A protein surface that mixes oily and charged side chains poses two problems at once. A partner has to cover the nonpolar atoms closely enough to displace water, while leaving each nearby charge either solvated or suitably paired. The site in this case was of that kind, with leucine, isoleucine, valine and proline lying near aspartate, lysine and arginine. It belonged to a response regulator from Arthrobacter nitrophenolicus, described as having a CheY-like receiver domain and a winged-helix DNA-binding domain.

The target sequence was: MSAEKTAVVIEDDQDIAGLIKGVLGLCGIEAHTTASGEVGVISARQQVPDIVVLDHGLPGLNGLDVLRRIRSFSNMPVLMLTGYPHLADEFMAAGANAVMTKPFRPRSLMEHAQDMLAPHEGGA

The starting design, a minibinder of 66 residues, was: PSEEEKKEYKEIVEEALEILKAMGDIDEEEYLKHVKAYAKMRGYEDPPIYEYLERMAKELLKELKQ

Predicted structure:
């Protein structure tokens, strides 16, 4: 069993980050949270997590900017969170693997995370 | 709070409780943190609102543990 899957969670609100970490923990995913988009990019590069959960509404370097920076070095799975559902196409075009709107249900987060971590045969 | 606000507050505390039910154990401190997170995602950031929600959440938790 792959009991040591990891995530980087980039969310500036500590209460919301804690919720995400708790839900990912139910999936067996150890999450490391940061409130900073810039730190999040560094963490993604250094830790090479199995999934990144990325809020768009970050102060400073916003989620779309973070996504673009991650895509400069990796195709790792990125789940975008947004309070603006009309931006979903833009996030997908920039390379997000999925987009979830806030407020989100815990089950929806679990399902996206499990889908992103599912083994793929014959590929990478 | 208005009757509409009370209804929305009830939804917040019930949605947060679903997380704890999925975990198998209900810890009051963790439950209240999730209530606060859901309130924030819905745009409720005032301390008096958090106090009201906290009371609702504690009452709901008492009912479930009986």
């Amino acid at each position: 069993m792959s009991a040591e899957k990891t995530a980087v969670v980039i969310e500036d609100d500590q209460d919301i980050a804690g919720l995400i970490k708790g839900v990912l923990g139910l999936c067996g995913i150890e999450a490391h949270t940061t409130a900073s988009g810039e730190v999040g990019v560094i963490s993604a590069r250094q830790q090479v997590p199995d999934i990144v959960v990325l809020d768009h509404g970050l102060p400073g370097l916003n989620g779309l900017d973070v996504l673009r920076r991650i895509r400069s070095f990796s195709n790792m799975p990125v789940l975008m969170l947004t309070g603006y559902p009309h931006l979903a196409d833009e996030f997908m075009a920039a390379g997000a693997n999925a987009v979830m709107t806030k407020p989100f249900r815990p089950r929806s987060l679990m399902e996206h995370a499990q889908d992103m971590l599912a083994p793929h045969e014959g590929g990478a | 709070p208005s009757e509409e606000e009370k209804k929305e507050y009830k939804e917040i505390v019930e949605e947060a409780l679903e997380i704890l039910k999925a975990m198998g154990d209900i810890d009051e401190e963790e439950y209240l943190k999730h209530v606060k997170a859901y309130a924030k995602m819905r745009g409720y950031e005032d301390p008096p609102i958090y106090e009201y929600l906290e009371r609702m959440a504690k009452e709901l938790l008492k009912e479930l543990k009986q």

All structures and binding effects described here were computed rather than measured. In each round, a script made one or two mutations in the running best and the variant was compared with it. Mutations always refer to the binder. The starting design could not be placed on the target with confidence, so at the outset there were no dependable contacts to reason from.

When M41Y was introduced into the starting design, predicted binding to the target was weakened. The mutation replaced a flexible, nonpolar side chain in the binder's second helix with a rigid aromatic ring bearing a hydroxyl. Neither version had a reliable pose, so the loss could not be traced to a contact, and methionine stayed.

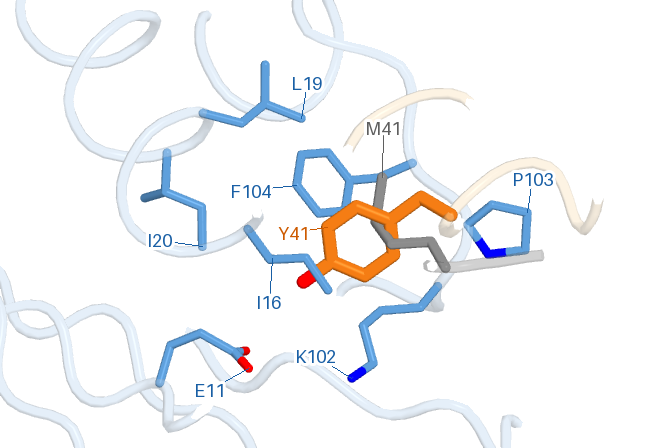
M41Y near target residues I16, L19, K102, P103 and F104, with the old side chain in gray, the new one in orange and the target's residues in blue. Throughout, dashed lines are the polar contacts of just the one model drawn; some don't hold up in repeat predictions, and the text doesn't count them.

The A22G variant was predicted to bind about as tightly as the running best. Glycine removed a methyl group from the first helix and would be expected to loosen the backbone. The binding mode remained uncertain, and the mutation was not kept.

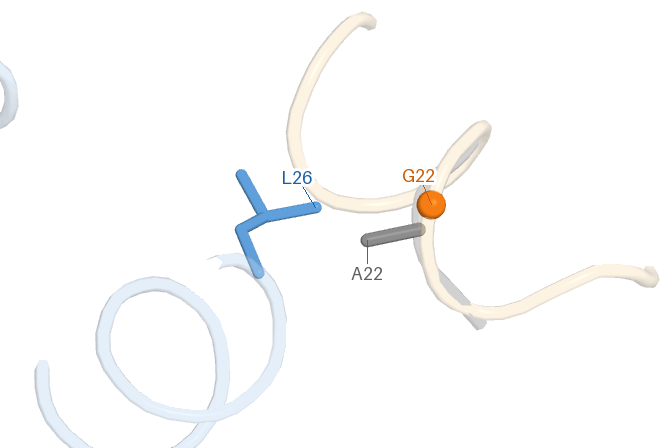
A22G beside target L26, with the old binder laid onto the new pose.

Taken on its own, A37Y appeared to disfavor binding in the calculations. It put one of the largest side chains in place of one of the smallest on the second helix. Such a change needs spare room, but the models were too uncertain to show whether room was lacking.

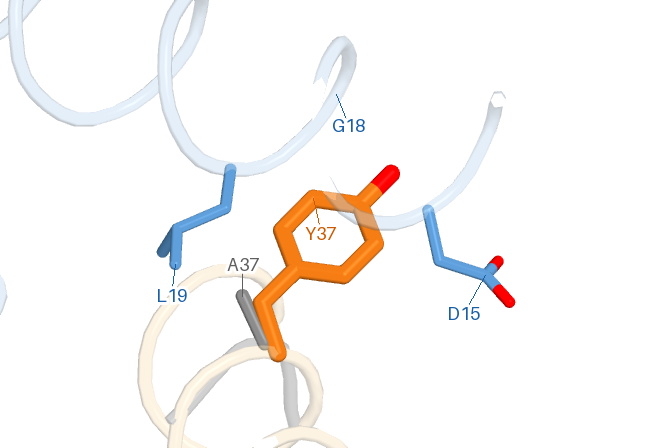
A37Y near target D15, G18 and L19, with the old binder laid onto the new pose.

When K40Y and M41Y were introduced together, computed binding was weakened. The pair removed a positive charge and set two aromatic rings side by side in the second helix, without producing a credible complex. M41Y had already fared poorly alone, so this round said little about position 40.

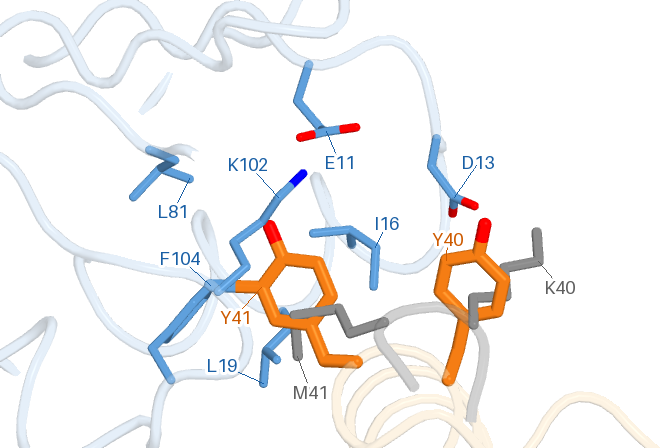
K40Y and M41Y among target residues including D13, I16, L19, K102 and F104.

The K36Y variant was expected to bind less tightly than the running best. Here too a second-helix lysine gave way to tyrosine, trading charge and flexibility for a broad ring. No trustworthy contacts were available to explain the decline.

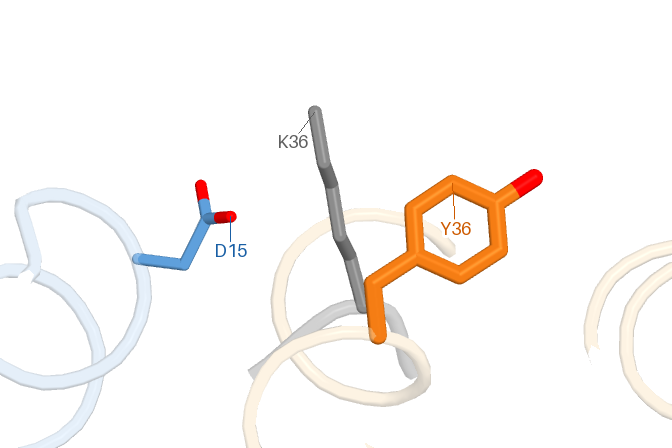
K36Y beside target D15.

Taken together, A37S and Y38Q appeared to disfavor binding in the model. Both made the second helix more polar, the first by adding a hydroxyl and the second by exchanging a ring for an amide. Polar groups are costly to bury without partners, although the unresolved pose left both the cause and each mutation's share unknown.

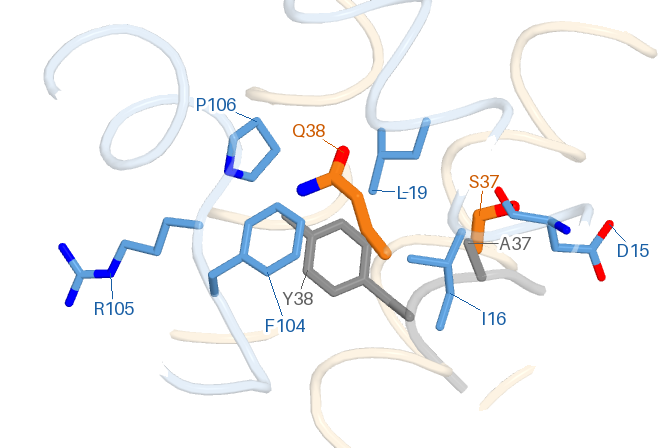
A37S and Y38Q with target D15, I16, L19, F104, R105 and P106.

Introducing K40P into the running best weakened predicted binding. Proline lacks the amide hydrogen needed for a helical hydrogen bond, so it may have distorted the second helix as well as removing a charge. The binder still had no settled position on the target.

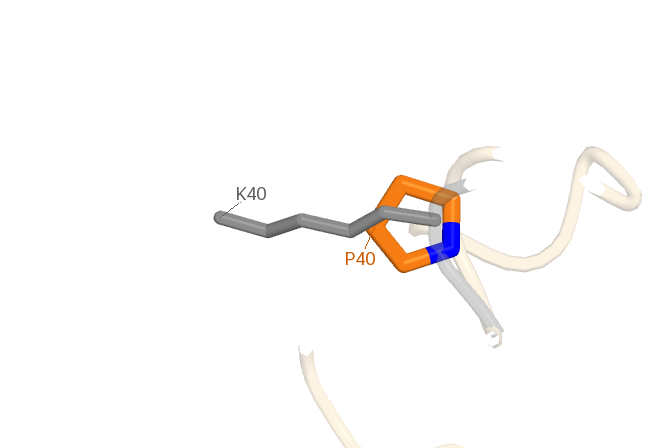
K40P, with the old binder laid onto the new pose and no target residue close enough to be drawn.

The modelled complex with the A37F variant was less tight than that with the running best. Phenylalanine is tyrosine without the hydroxyl, and both had now fared worse than alanine here. That suggested a difficulty with bulk, though no dependable structure confirmed it.

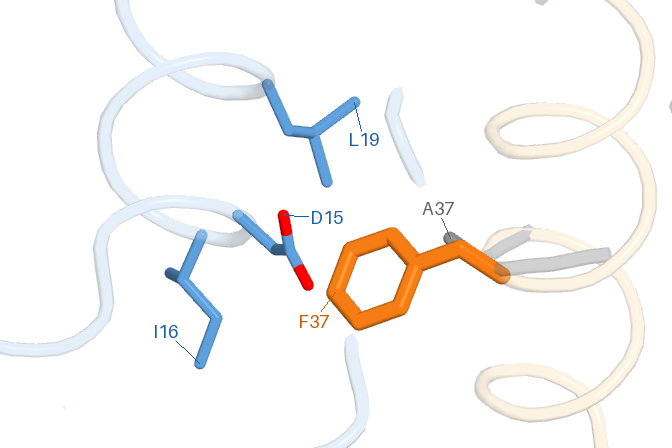
A37F near target D15, I16 and L19, with the old binder laid onto the new pose.

On its own, K36P appeared to work against predicted binding. Proline could have disturbed the second helix, but tyrosine had also been unfavorable at this position, so the loss of lysine may have mattered in both cases. The pose was again too doubtful to decide.

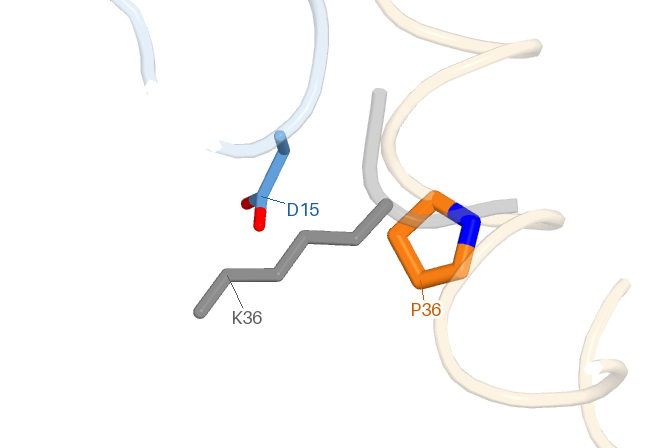
K36P beside target D15.

When K40Y was introduced alone, computed binding was weakened. Tyrosine and proline have little in common, which hinted that lysine itself contributed something at position 40. No reliable contacts showed what that was.

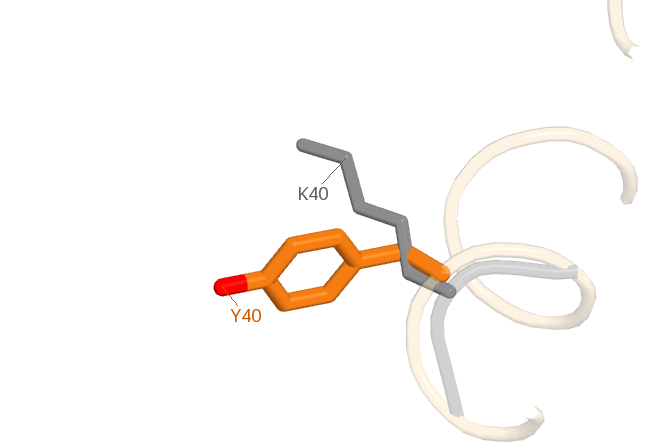
K40Y, with the old binder laid onto the new pose and no target residue near enough to be drawn.

The R42K variant was predicted to bind about as tightly as the running best. This conservative exchange in the second helix preserved a long side chain with a positive tip. It left the placement as uncertain as before, and arginine was retained.

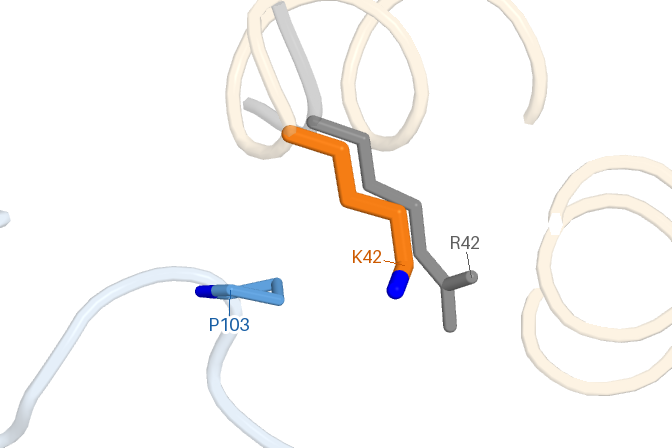
R42K beside target P103.

As a pair, Y38W and K40Q appeared to disfavor binding in the calculations. One enlarged an aromatic ring and the other replaced a charge with a neutral amide. The result fitted the earlier losses at position 40, but the two effects could not be separated, and no convincing pose emerged.

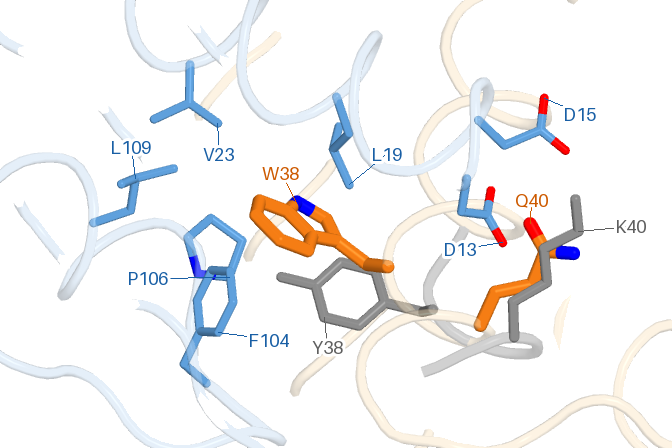
Y38W and K40Q among target residues including D13, D15, L19, V23 and F104.

When Y38L and M41K were introduced into the running best, predicted binding was weakened. The second helix lost an aromatic ring and gained a charge where it had been nonpolar. With no dependable complex, neither mutation could be singled out, and the starting design remained the running best.

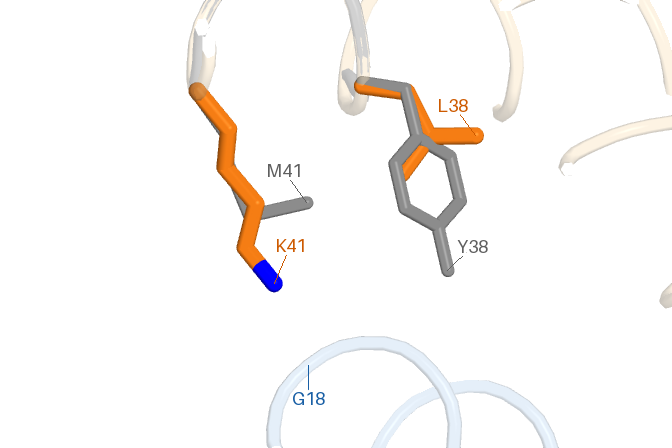
Y38L and M41K with target G18, the old binder laid onto the new pose.

The E15L variant was predicted to bind far more tightly than the running best. With glutamate at this first-helix position there had been no reliable pose, whereas with leucine the binder took up a defined one, in which L15 lay against target P103 and R105. A proline ring and the methylene groups of an arginine both offer nonpolar surface. Leucine probably covered that surface without the cost of stripping water from a carboxylate, even though the nearby arginine might have seemed to invite an acid. E15L was carried forward.

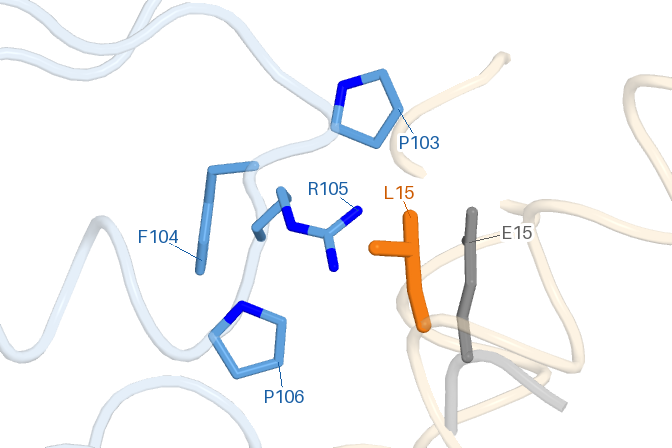
E15L against target P103, F104, R105 and P106.

Taken on its own, R42Y appeared to favor binding in the model. In the running best, the binder's R42 rested on target P103, and tyrosine kept that contact. The partner was therefore unchanged, and the gain plausibly came from a better chemical match, since aromatic rings associate well with the ring of proline. The variant, now carrying E15L and R42Y, became the running best.

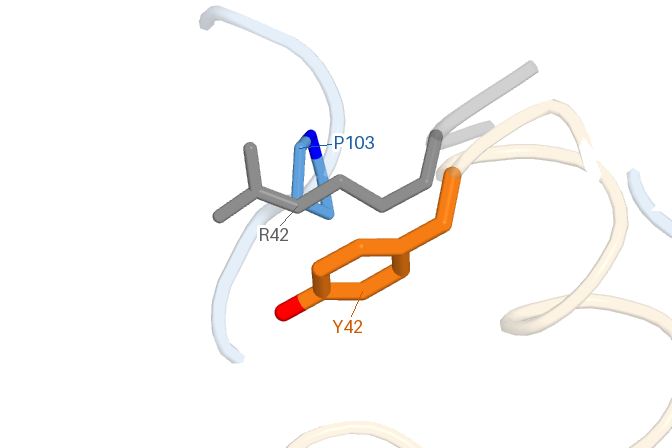
R42Y beside target P103.

When E18R was introduced into the running best, predicted binding was greatly weakened. The binder's E18, on the first helix, had formed a salt bridge with target R105 and had lain against target P106. With arginine in its place, the complex could no longer be modelled with confidence. The likely reason was that the reversal removed an attraction and brought like charges together. Glutamate was kept.

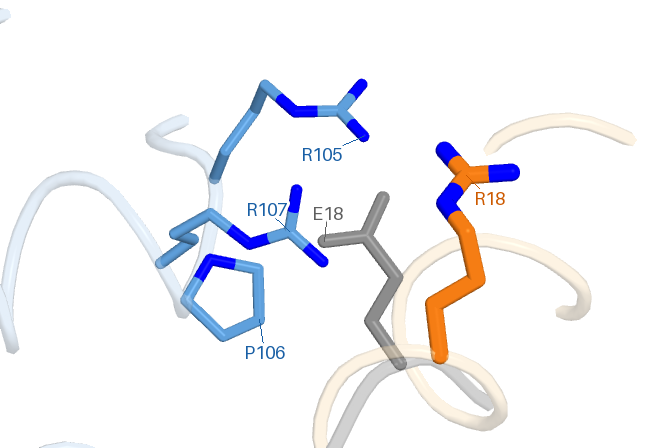
E18R near target R105, P106 and R107, with the variant laid onto the earlier design's pose.

The Y42N variant was computed to bind far less tightly than the running best. Tyrosine had packed against target P103, while the short, polar asparagine only grazed it. Arginine had also reached this proline, so the position seemed to need a side chain long enough to cover it, with the aromatic ring the better of the two. Tyrosine stayed.

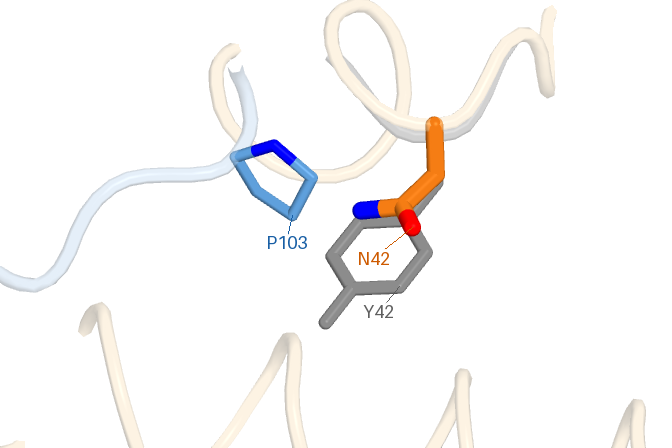
Y42N beside target P103.

Taken together, A22L and H34N appeared to favor binding in the calculations. On the first helix, alanine had only brushed target L26, and leucine now packed against it. On the second, histidine and asparagine both lay against target L19. The added leucine-to-leucine contact offered a plausible explanation, but neither mutation was tested alone, so the credit belonged to the pair. Both were carried forward.

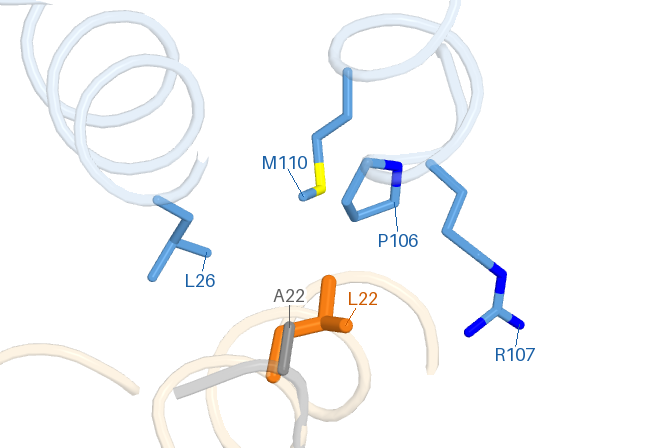
A22L, one of this round's two mutations, with target L26, P106, R107 and M110.

When N34Y was introduced into the running best, predicted binding was left essentially unchanged. Tyrosine contacted target L19, as asparagine and histidine had before it, and its larger ring found no new partner. Position 34 thus seemed tolerant of side-chain size, and asparagine was retained.

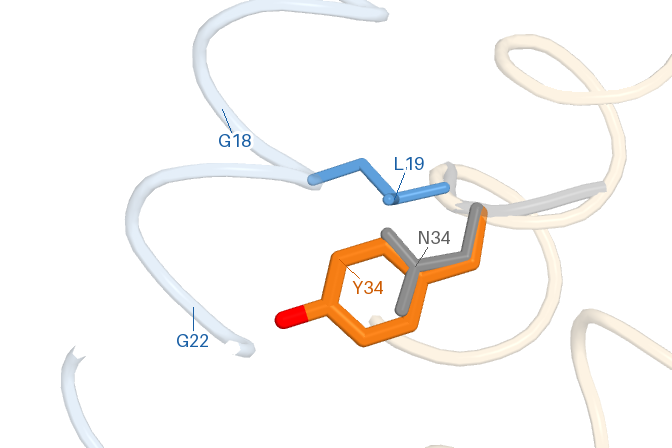
N34Y near target G18, L19 and G22.

The best design overall carried E15L, A22L, H34N and R42Y. It had a confidently modelled interface and was predicted to bind far better than the starting design.

Its sequence was: PSEEEKKEYKEIVELALEILKLMGDIDEEEYLKNVKAYAKMYGYEDPPIYEYLERMAKELLKELKQ

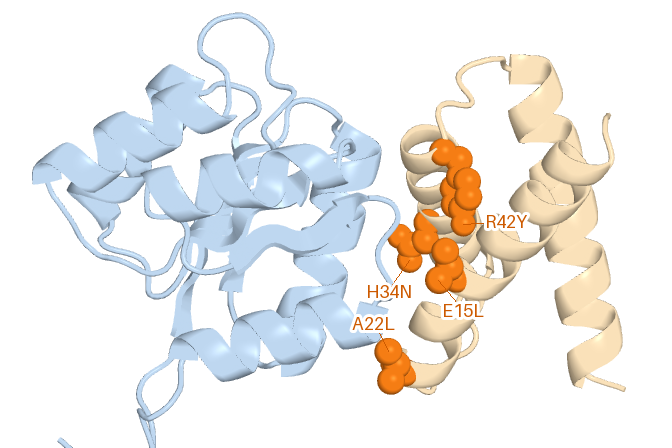
The whole final complex, with the target in pale blue, the binder in pale orange and the side chains that differ from the start as orange spheres.

The final model offered a tentative reading of the early rounds, whose own poses had been unreliable. The binder's K40 formed salt bridges with target D13 and D15, which none of its replacements could have made, and K36 also lay against target D15. A37 sat close to target D15, I16 and L19, where a ring might not have fitted. M41 touched target I16, L19, K102, P103 and F104, an irregular surface that may have suited a flexible chain. Y38 packed against target L19 and P103 and made a hydrogen bond to the backbone of target F104, although it was never mutated alone.

For this target, the predictions favored a nonpolar center with complementary charges on either side. On the binder's first helix, that meant leucine at 15 against the target's P103 and R105 loop, with only the R105 contact persisting in the final model, and glutamate at 18 to pair with that arginine. The binder's I19 covered target L19, V23 and P106, while L22 and M23 covered target L26, although positions 19 and 23 were never varied and L22 was supported only together with N34. On the second helix, the predictions favored lysines at 36 and 40 facing the target's aspartates, a small residue at 37, methionine at 41 and tyrosines at 38 and 42, with some freedom at 34. They argued against glutamate at 15, a positive charge at 18, a short polar side chain at 42 and, on less certain structural evidence, aromatic rings at 36, 37, 40 and 41 or proline within the second helix.